Biochemist: The target is a bacterial DRTGG domain-containing protein: MKLSEVIDVIDGKVLCCTDLLDKEVKFGFSSDLMSDVLTLRDDDILLITGLANVQSVRTAELSDINAIVLVRNKVATQAMIDMATDADIMIITTKHSMFKASGLLFGKGLSPIY

The starting antibody Fv, numbered sequentially along each chain, is: VH: QVQLQQSDAELVKPGASVKISCKASGYDFSRHQLHWAKQKPEQGLEWIGYIKLSKGEIKYNEKFKGKATLTADKSSSTAYMQLNSLTSEDSAVYFCKREFYGHWGQGTTLTVSS VL: DIQMTQSPASLSVSVGETVTITCRASENIKDLLAWYQQKQGKSPQLLVYAADYLQDGVPSRFSGSGSGTQYSLKINSLQSEDFGSYYCQHAGPSSLTFGGGTRLEIK

A model of the two together, with the target as the first chain:
Amino acid sequence: MKLSEVIDVIDGKVLCCTDLLDKEVKFGFSSDLMSDVLTLRDDDILLITGLANVQSVRTAELSDINAIVLVRNKVATQAMIDMATDADIMIITTKHSMFKASGLLFGKGLSPIY
Amino acid sequence: QVQLQQSDAELVKPGASVKISCKASGYDFSRHQLHWAKQKPEQGLEWIGYIKLSKGEIKYNEKFKGKATLTADKSSSTAYMQLNSLTSEDSAVYFCKREFYGHWGQGTTLTVSS
Amino acid sequence: DIQMTQSPASLSVSVGETVTITCRASENIKDLLAWYQQKQGKSPQLLVYAADYLQDGVPSRFSGSGSGTQYSLKINSLQSEDFGSYYCQHAGPSSLTFGGGTRLEIK
């Protein structure tokens, strides 16, 4: 699933790294618990979270994740956007809850990790 | 705070070459795209291309391939655009710009005149 | 290549009026659109990104809207400092495209 398709599925707004729109993601992972995200070893993960801060970007960088969906219209700070840009991580926001965003993406064929 | 300081206005003869500089400060220069744009008084803005050092990435608008050459120096946080084989059609204000959404330099006026 | 058609090309209005400027894209651009203000002799300044996100420090009388192929910038209660040129910009994966611009003149 290309990130351009992810945006269509979840009514997403891209805040940075628009050069990644053609990149594909294979797996979705929905969590506000960053310690769980750090355990992930798969490639091409889309992180779905309500944590709109630099910690989620740092965690995504450490886990080699290039895309984050922020749910519930969470507002990304400029610090978060700058750090994500430095790390080549796209930030996408959606009005949907974590459950709705995850369900829409799962229904369109985004695979779970477990 | 992000600042983009461009080199001074240039007056040059047809057939010459010119190199316009854009010195960046207030952010990690190598990890962000640095774009260039051309503005003629009555034709609006045209995108020329970008450079992103951390990815070894340079992209050009097809219209400007062969006309413009983009380089950058990480140690001085300075991007350069060289324009070759100048004609009166190259007379314009040239801007550097950080990322797809973001800050602009103050512009460099190029006048190509005999 | 995506083409951006901006209208109107120029507009003459009074302080206190409400102004709407539009951009039409040749295809669905998925809200990957910015609006800039450019005052004469100055560089463009970002007003709105991602179609409807207001840049920090921009007055709330500015707002962006639209989706798909049609987008708008609205200025409520126009102020004397709002005159100048306005540009939309599409941000593609490896390119930018600008609208033709709108010159906003104060009557």
């Amino acid at each position: 699933m290309k990130l351009s398709e992810v945006i269509d599925v979840i009514d997403g707004k891209v805040l940075c790294c628009t050069d990644l729109l053609d990149k594909e993601v294979k797996f979705g992972f929905s969590s506000d618990l960053m310690s769980d995200v750090l355990t992930l070893r798969d490639d091409d993960i889309l992180l779905i979270t309500g944590l709109a801060n630099v910690q989620s970007v740092r965690t995504a960088e450490l886990s080699d994740i290039n895309a984050i969906v922020l749910v519930r219209n969470k507002v990304a700070t400029q610090a978060m956007i700058d750090m994500a840009t430095d790390a080549d991580i796209m930030i996408i926001t959606t009005k949907h809850s974590m459950f709705k965003a995850s369900g829409l993406l799962f229904g369109k064929g985004l695979s779970p990790i477990y | 705070q992000v600042q983009l300081q461009q080199s001074d206005a240039e007056l040059v003869k047809p057939g010459a070459s010119v190199k316009i500089s854009c010195k960046a400060s207030g952010y990690d220069f190598s990890r962000h795209q640095l774009h260039w744009a051309k503005q003629k008084p009555e034709q609006g803005l045209e995108w020329i291309g970008y450079i992103k050092l951390s990815k070894g990435e340079i992209k050009y608008n097809e219209k400007f391939k062969g006309k413009a050459t983009l380089t950058a120096d990480k140690s001085s946080s300075t991007a350069y655009m060289q324009l070759n084989s100048l004609t009166s059609e190259d007379s314009a204000v040239y801007f550097c710009k950080r990322e797809f959404y973001g800050h602009w330099g103050q512009g460099t006026t190029l006048t190509v005149s005999s | 290549d995506i083409q951006m058609t901006q209208s109107p090309a120029s507009l003459s209005v009074s302080v206190g009026e409400t102004v709407t400027i539009t951009c039409r894209a040749s295809e669905n651009i998925k809200d990957l659109l910015a609006w800039y203000q450019q005052k004469q002799g100055k560089s463009p300044q970002l007003l709105v990104y991602a179609a409807d996100y207001l840049q920090d420090g921009v007055p709330s009388r500015f707002s962006g809207s639209g989706s798909g192929t049609q987008y708008s910038l609205k200025i409520n209660s126009l102020q004397s400092e709002d005159f100048g040129s306005y540009y939309c910009q599409h941000a593609g994966p490896s390119s930018l495209t600008f609208g033709g611009g709108t010159r906003l003149e104060i009557k």

Structural biologist: All structures and binding effects here are computed predictions, not laboratory measurements.

Biochemist: Is it true that VH Q33→H would leave binding unaffected?

Structural biologist: No, predicted binding rises. In CDR-H1, Q33 hydrogen-bonds to target D19, whereas histidine packs against it. VH E57 also stops crowding that aspartate, so reduced charge repulsion may help. H33 enters the parent sequence.

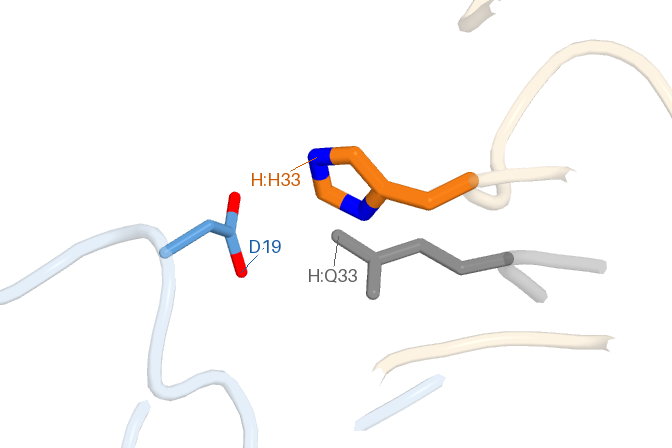
VH Q33→H beside target D19, with the old side chain gray, the new one orange and target residues blue. Throughout, dashed lines are the polar contacts of just the one model drawn; the discussion ignores those that don't recur across predictions.

Biochemist: Explain what VL A91→T does to binding.

Structural biologist: It severely impairs modelled binding. This CDR-L3 position trades packing on target T18 for a backbone hydrogen bond, and VH Y101 loses T18 too. A branched side chain may fit poorly here, so alanine stays.

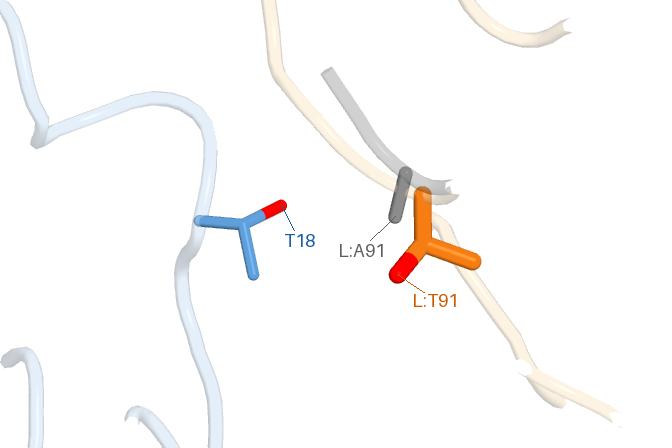
VL A91→T with target T18.

Biochemist: Should VH R31→N + VL A50→G be avoided?

Structural biologist: Yes, predicted binding drops steeply. R31 in CDR-H1 grazes target D86 and D88, and A50 in CDR-L2 rests against target K13. The variant cannot be placed confidently, so contacts offer no explanation.

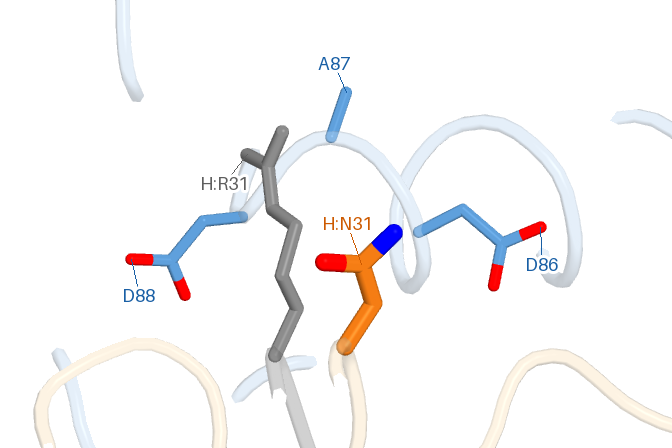
VH R31→N near target D86, A87 and D88.

Biochemist: What happens to binding if we go with VL Y49→I + VL D52→R?

Structural biologist: It is expected to get much weaker. Framework Y49 packs against target I81, while isoleucine only brushes target L15. In CDR-L2, a salt bridge to target K13 becomes a meeting of positive charges. Both changes could hurt, and neither is kept.

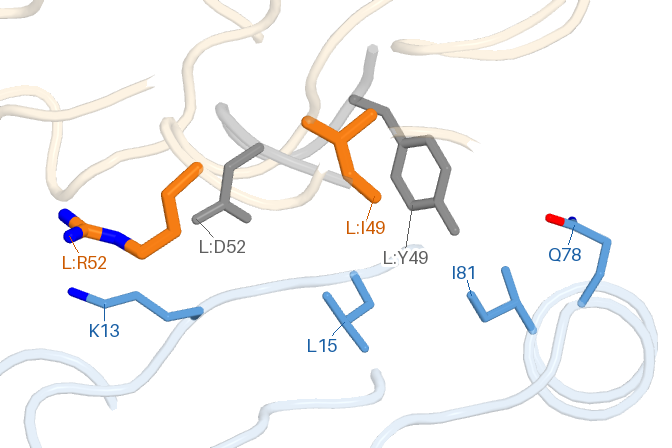
VL Y49→I + VL D52→R with target K13, L15, Q78 and I81.

Biochemist: If VH H32→N + VL D31→S were the only difference from the parent sequence, would binding remain the same?

Structural biologist: No, it is predicted to increase. In CDR-H1, asparagine gives up histidine's packing on target T85 and D86 but keeps the hydrogen bond to D86. In CDR-L1, serine still touches target K13, without the salt bridge. VH R31 gains bonds to target D88 and the D86 backbone, perhaps compensating. Both substitutions carry forward, their individual shares unknown.

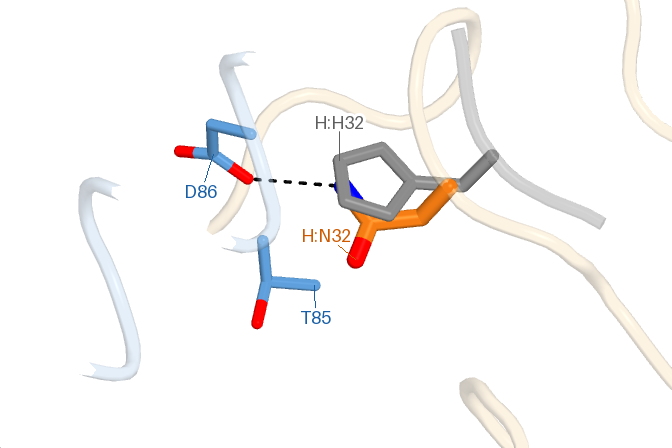
VH H32→N beside target T85 and D86.

Biochemist: Would VH F100→M + VL P93→S leave binding unaffected?

Structural biologist: No, computed binding drops. F100 in CDR-H3 and P93 in CDR-L3 both lie against target D19. Methionine shifts to target T18, and serine retains only target L21. VH Y101 and VL A91 lose their packing on T18, which may be the cost. The parent sequence stands.

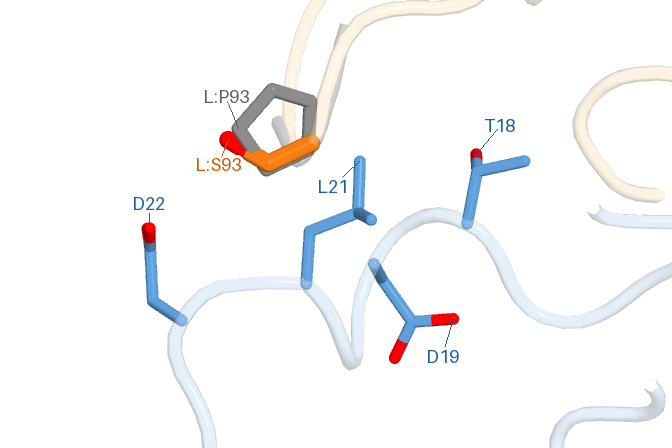
VL P93→S with target T18, D19, L21 and D22.

Biochemist: Explain what VH R98→W + VL S31→H does.

Structural biologist: It leaves predicted binding about unchanged. Tryptophan in CDR-H3 forfeits the salt bridge to target D86 and finds no stable partner, while histidine packs on target K13 as serine does. That bridge seems dispensable, unless the substitutions offset each other. Neither is adopted.

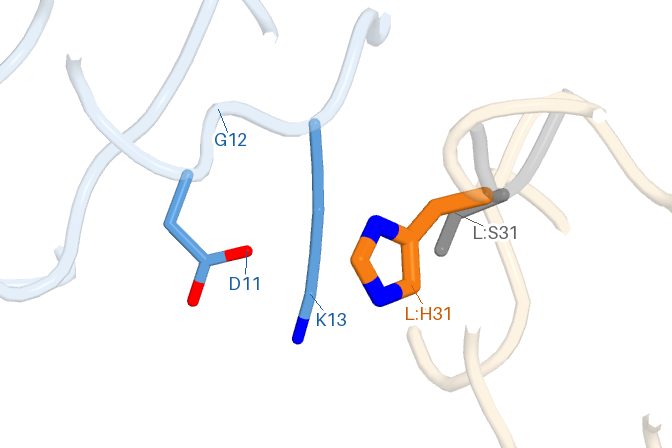
VL S31→H near target D11, G12 and K13.

Biochemist: Should VH R31→I + VL S31→D be avoided?

Structural biologist: Yes, modelled binding falls sharply. Aspartate restores the salt bridge to target K13, but isoleucine merely rests on target D88, losing arginine's bonds to it and the D86 backbone. VH E99 also ends up near the like-charged D88. Removing a positive charge from this acidic patch plausibly hurts, though it isn't tested alone.

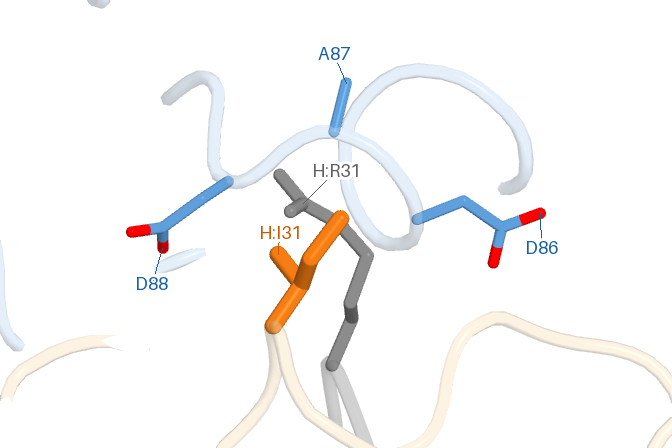
VH R31→I with target D86, A87 and D88.

Biochemist: What happens if we go with VH F100→A + VL Y49→R?

Structural biologist: Predicted binding improves. Alanine gives up phenylalanine's packing on target D19 and hardly reaches target T18. Arginine loses tyrosine's contact with target I81, but still packs on target L15 and adds a hydrogen bond to its backbone. VH R31 switches to target E61, and VH K52 gains a salt bridge to D19. The benefit may lie in this wider rearrangement, and both substitutions join the parent sequence.

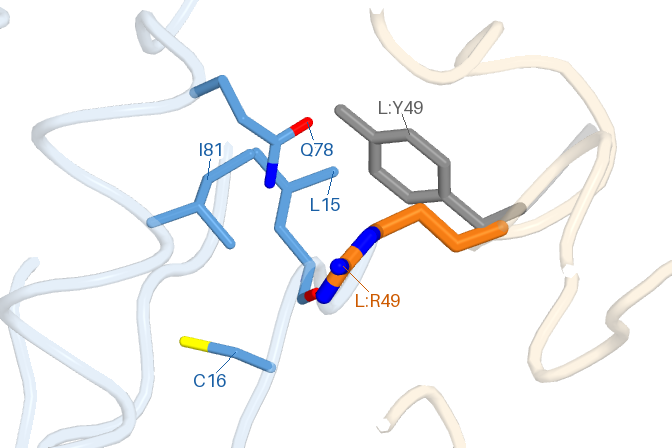
VL Y49→R with target L15, C16, Q78 and I81.

Biochemist: If VH R31→H + VL A50→T were the only difference, would binding remain the same?

Structural biologist: No, it is expected to decrease greatly. Histidine, shorter and mostly neutral, loses the salt bridge to target E61. Threonine, where alanine makes only glancing contact, packs on target K13 and hydrogen-bonds to the backbone of target V14. Suspicion falls on losing arginine again, although threonine may contribute.

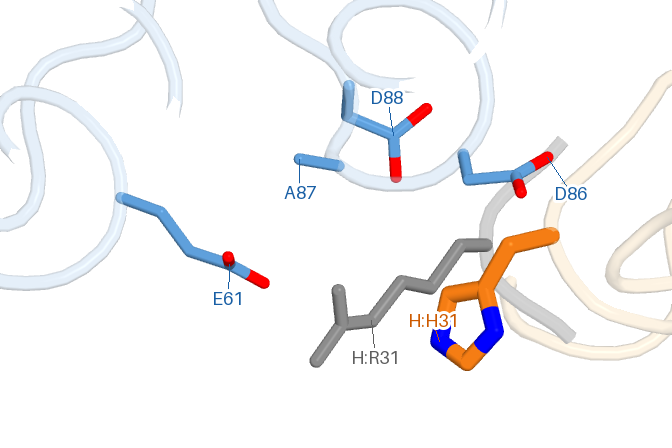
VH R31→H with target E61, D86, A87 and D88.

Biochemist: Is it true that VH A100→K + VL A91→V would make no difference?

Structural biologist: No, predicted binding drops heavily. Lysine reaches target T18 with a hydrogen bond, while VH K52 loses its bridge to target D19. Valine, like threonine earlier, replaces alanine's packing on T18 with a backbone hydrogen bond. That echo suggests VL 91 dislikes branching, though lysine may share the blame.

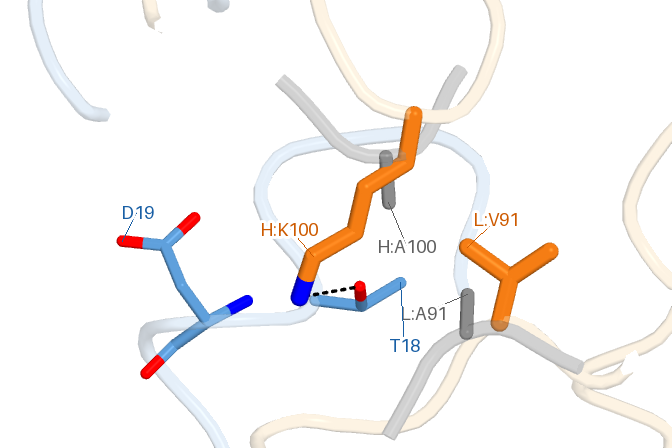
VH A100→K + VL A91→V beside target T18 and D19.

Biochemist: Explain what VL D56→E does.

Structural biologist: It leaves computed binding essentially unchanged. Either acid in this CDR-L2 position lies against target Q78, so the extra methylene apparently adds nothing. D56 stays.

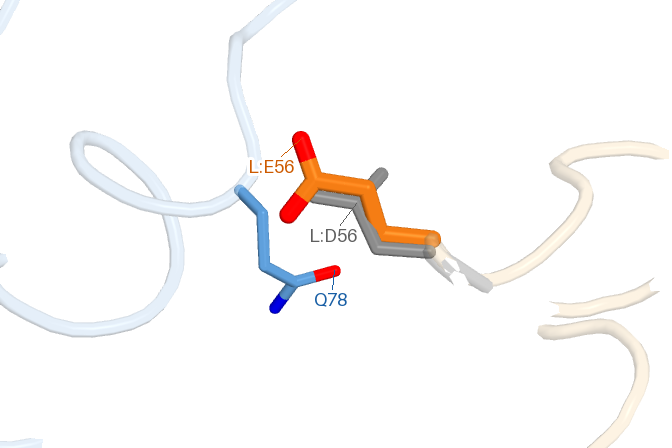
VL D56→E with target Q78.

Biochemist: Should VH K52→P + VL L32→R be avoided?

Structural biologist: Yes, predicted binding drops. Proline in CDR-H2 cannot replace lysine's salt bridges to target D19 and D88. In CDR-L1, leucine covers target V14, T18 and L21, whereas arginine keeps only L21. Either the lost charge pairing or the lost hydrophobic packing could account for it.

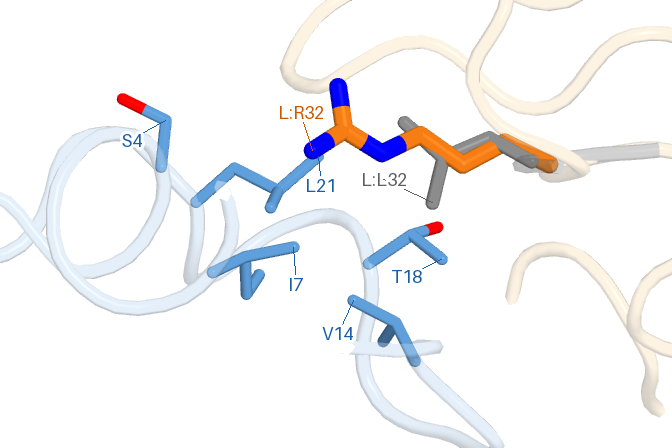
VL L32→R with target S4, I7, V14, T18 and L21.

Biochemist: What happens with VL R49→Q + VL P93→T?

Structural biologist: Modelled binding gets far weaker. Glutamine keeps the hydrogen bond to the backbone of target L15 but loses the packing there. Position 93 moves from target D22 to D19, and VH K52 loses its bridge to D19. Packing at 49 or proline's rigidity may matter, so both parent residues remain.

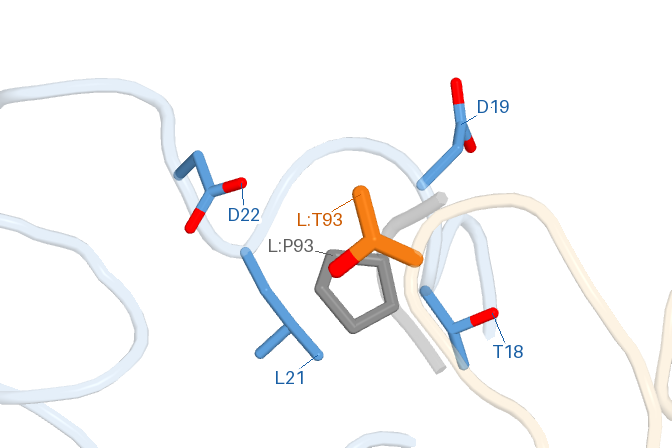
VL P93→T with target T18, D19, L21 and D22.

Biochemist: If VH Y101→S + VL D52→E were the only difference, would binding remain the same?

Structural biologist: No, a large decrease is predicted. Tyrosine in CDR-H3 packs against target L15 and T18, while serine only skims target Q78 and D82. Glutamate preserves the salt bridge to target K13, making the missing aromatic ring the likelier cause.

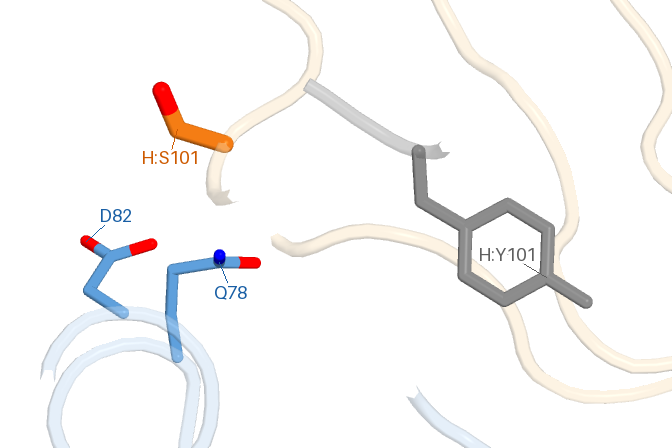
VH Y101→S near target Q78 and D82, with the old binder laid onto the new pose.

Biochemist: Is it true that VH H33→S + VL R49→Y would leave binding unaffected?

Structural biologist: Yes, essentially, in the prediction. Histidine by now both packs on and hydrogen-bonds to target D19, which serine scarcely reaches. Tyrosine gives up the backbone hydrogen bond to target L15 but packs on it and on target I81. The effects may cancel, or both may be small. The parent sequence stands.

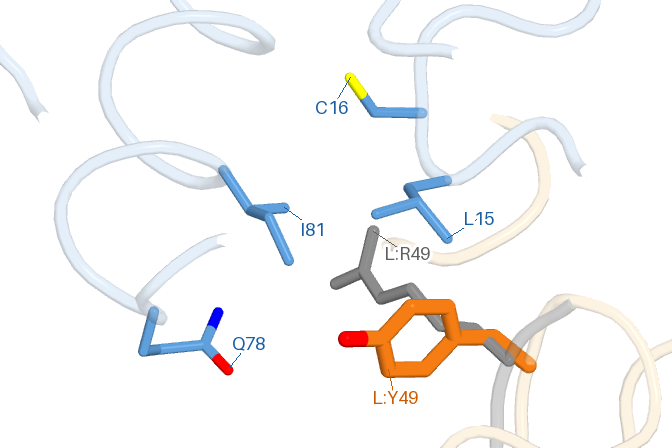
VL R49→Y with target L15, C16, Q78 and I81.

Biochemist: Which design comes out best overall?

Structural biologist: The one carrying VH H32→N + VH Q33→H + VH F100→A + VL D31→S + VL Y49→R. Its interface is confidently modelled, and it is predicted to bind far better than the start: VH: QVQLQQSDAELVKPGASVKISCKASGYDFSRNHLHWAKQKPEQGLEWIGYIKLSKGEIKYNEKFKGKATLTADKSSSTAYMQLNSLTSEDSAVYFCKREAYGHWGQGTTLTVSS VL: DIQMTQSPASLSVSVGETVTITCRASENIKSLLAWYQQKQGKSPQLLVRAADYLQDGVPSRFSGSGSGTQYSLKINSLQSEDFGSYYCQHAGPSSLTFGGGTRLEIK

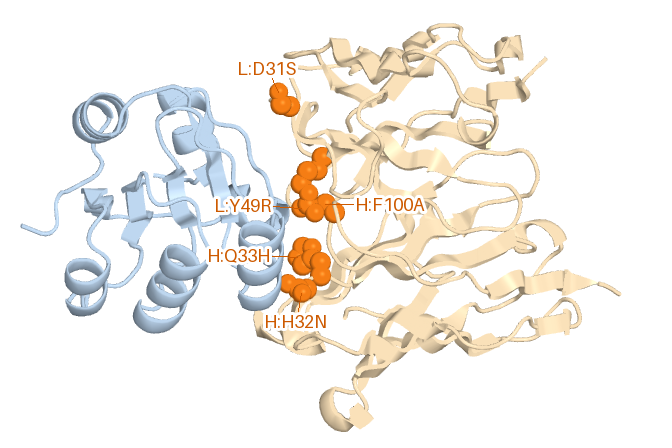
The final complex, with the target pale blue, the binder pale orange and side chains that differ from the start as orange spheres.

Biochemist: So what does this target want from a binder?

Structural biologist: The predictions favor close packing around target V14, L15, T18 and L21, supplied by aromatic VH Y101, aliphatic VL L32, small VL A91 and a large arginine or tyrosine at VL 49. Nearby, they favor VL P93 against target D22 and histidine over glutamine at VH 33, facing target D19.

They also favor complementary charges: VH R31 and K52 toward target E61, D19 and D88, and acidic VL D52 toward target K13. The best design has small or modest side chains at VH 32, VH 100 and VL 31, while VL 56 accepts either acid.

They disfavor branching at VL 91, a positive charge facing target K13, removing the VH Y101 ring, and replacing VH R31 or VL P93. Most of that evidence comes from paired substitutions, so individual assignments remain inferences.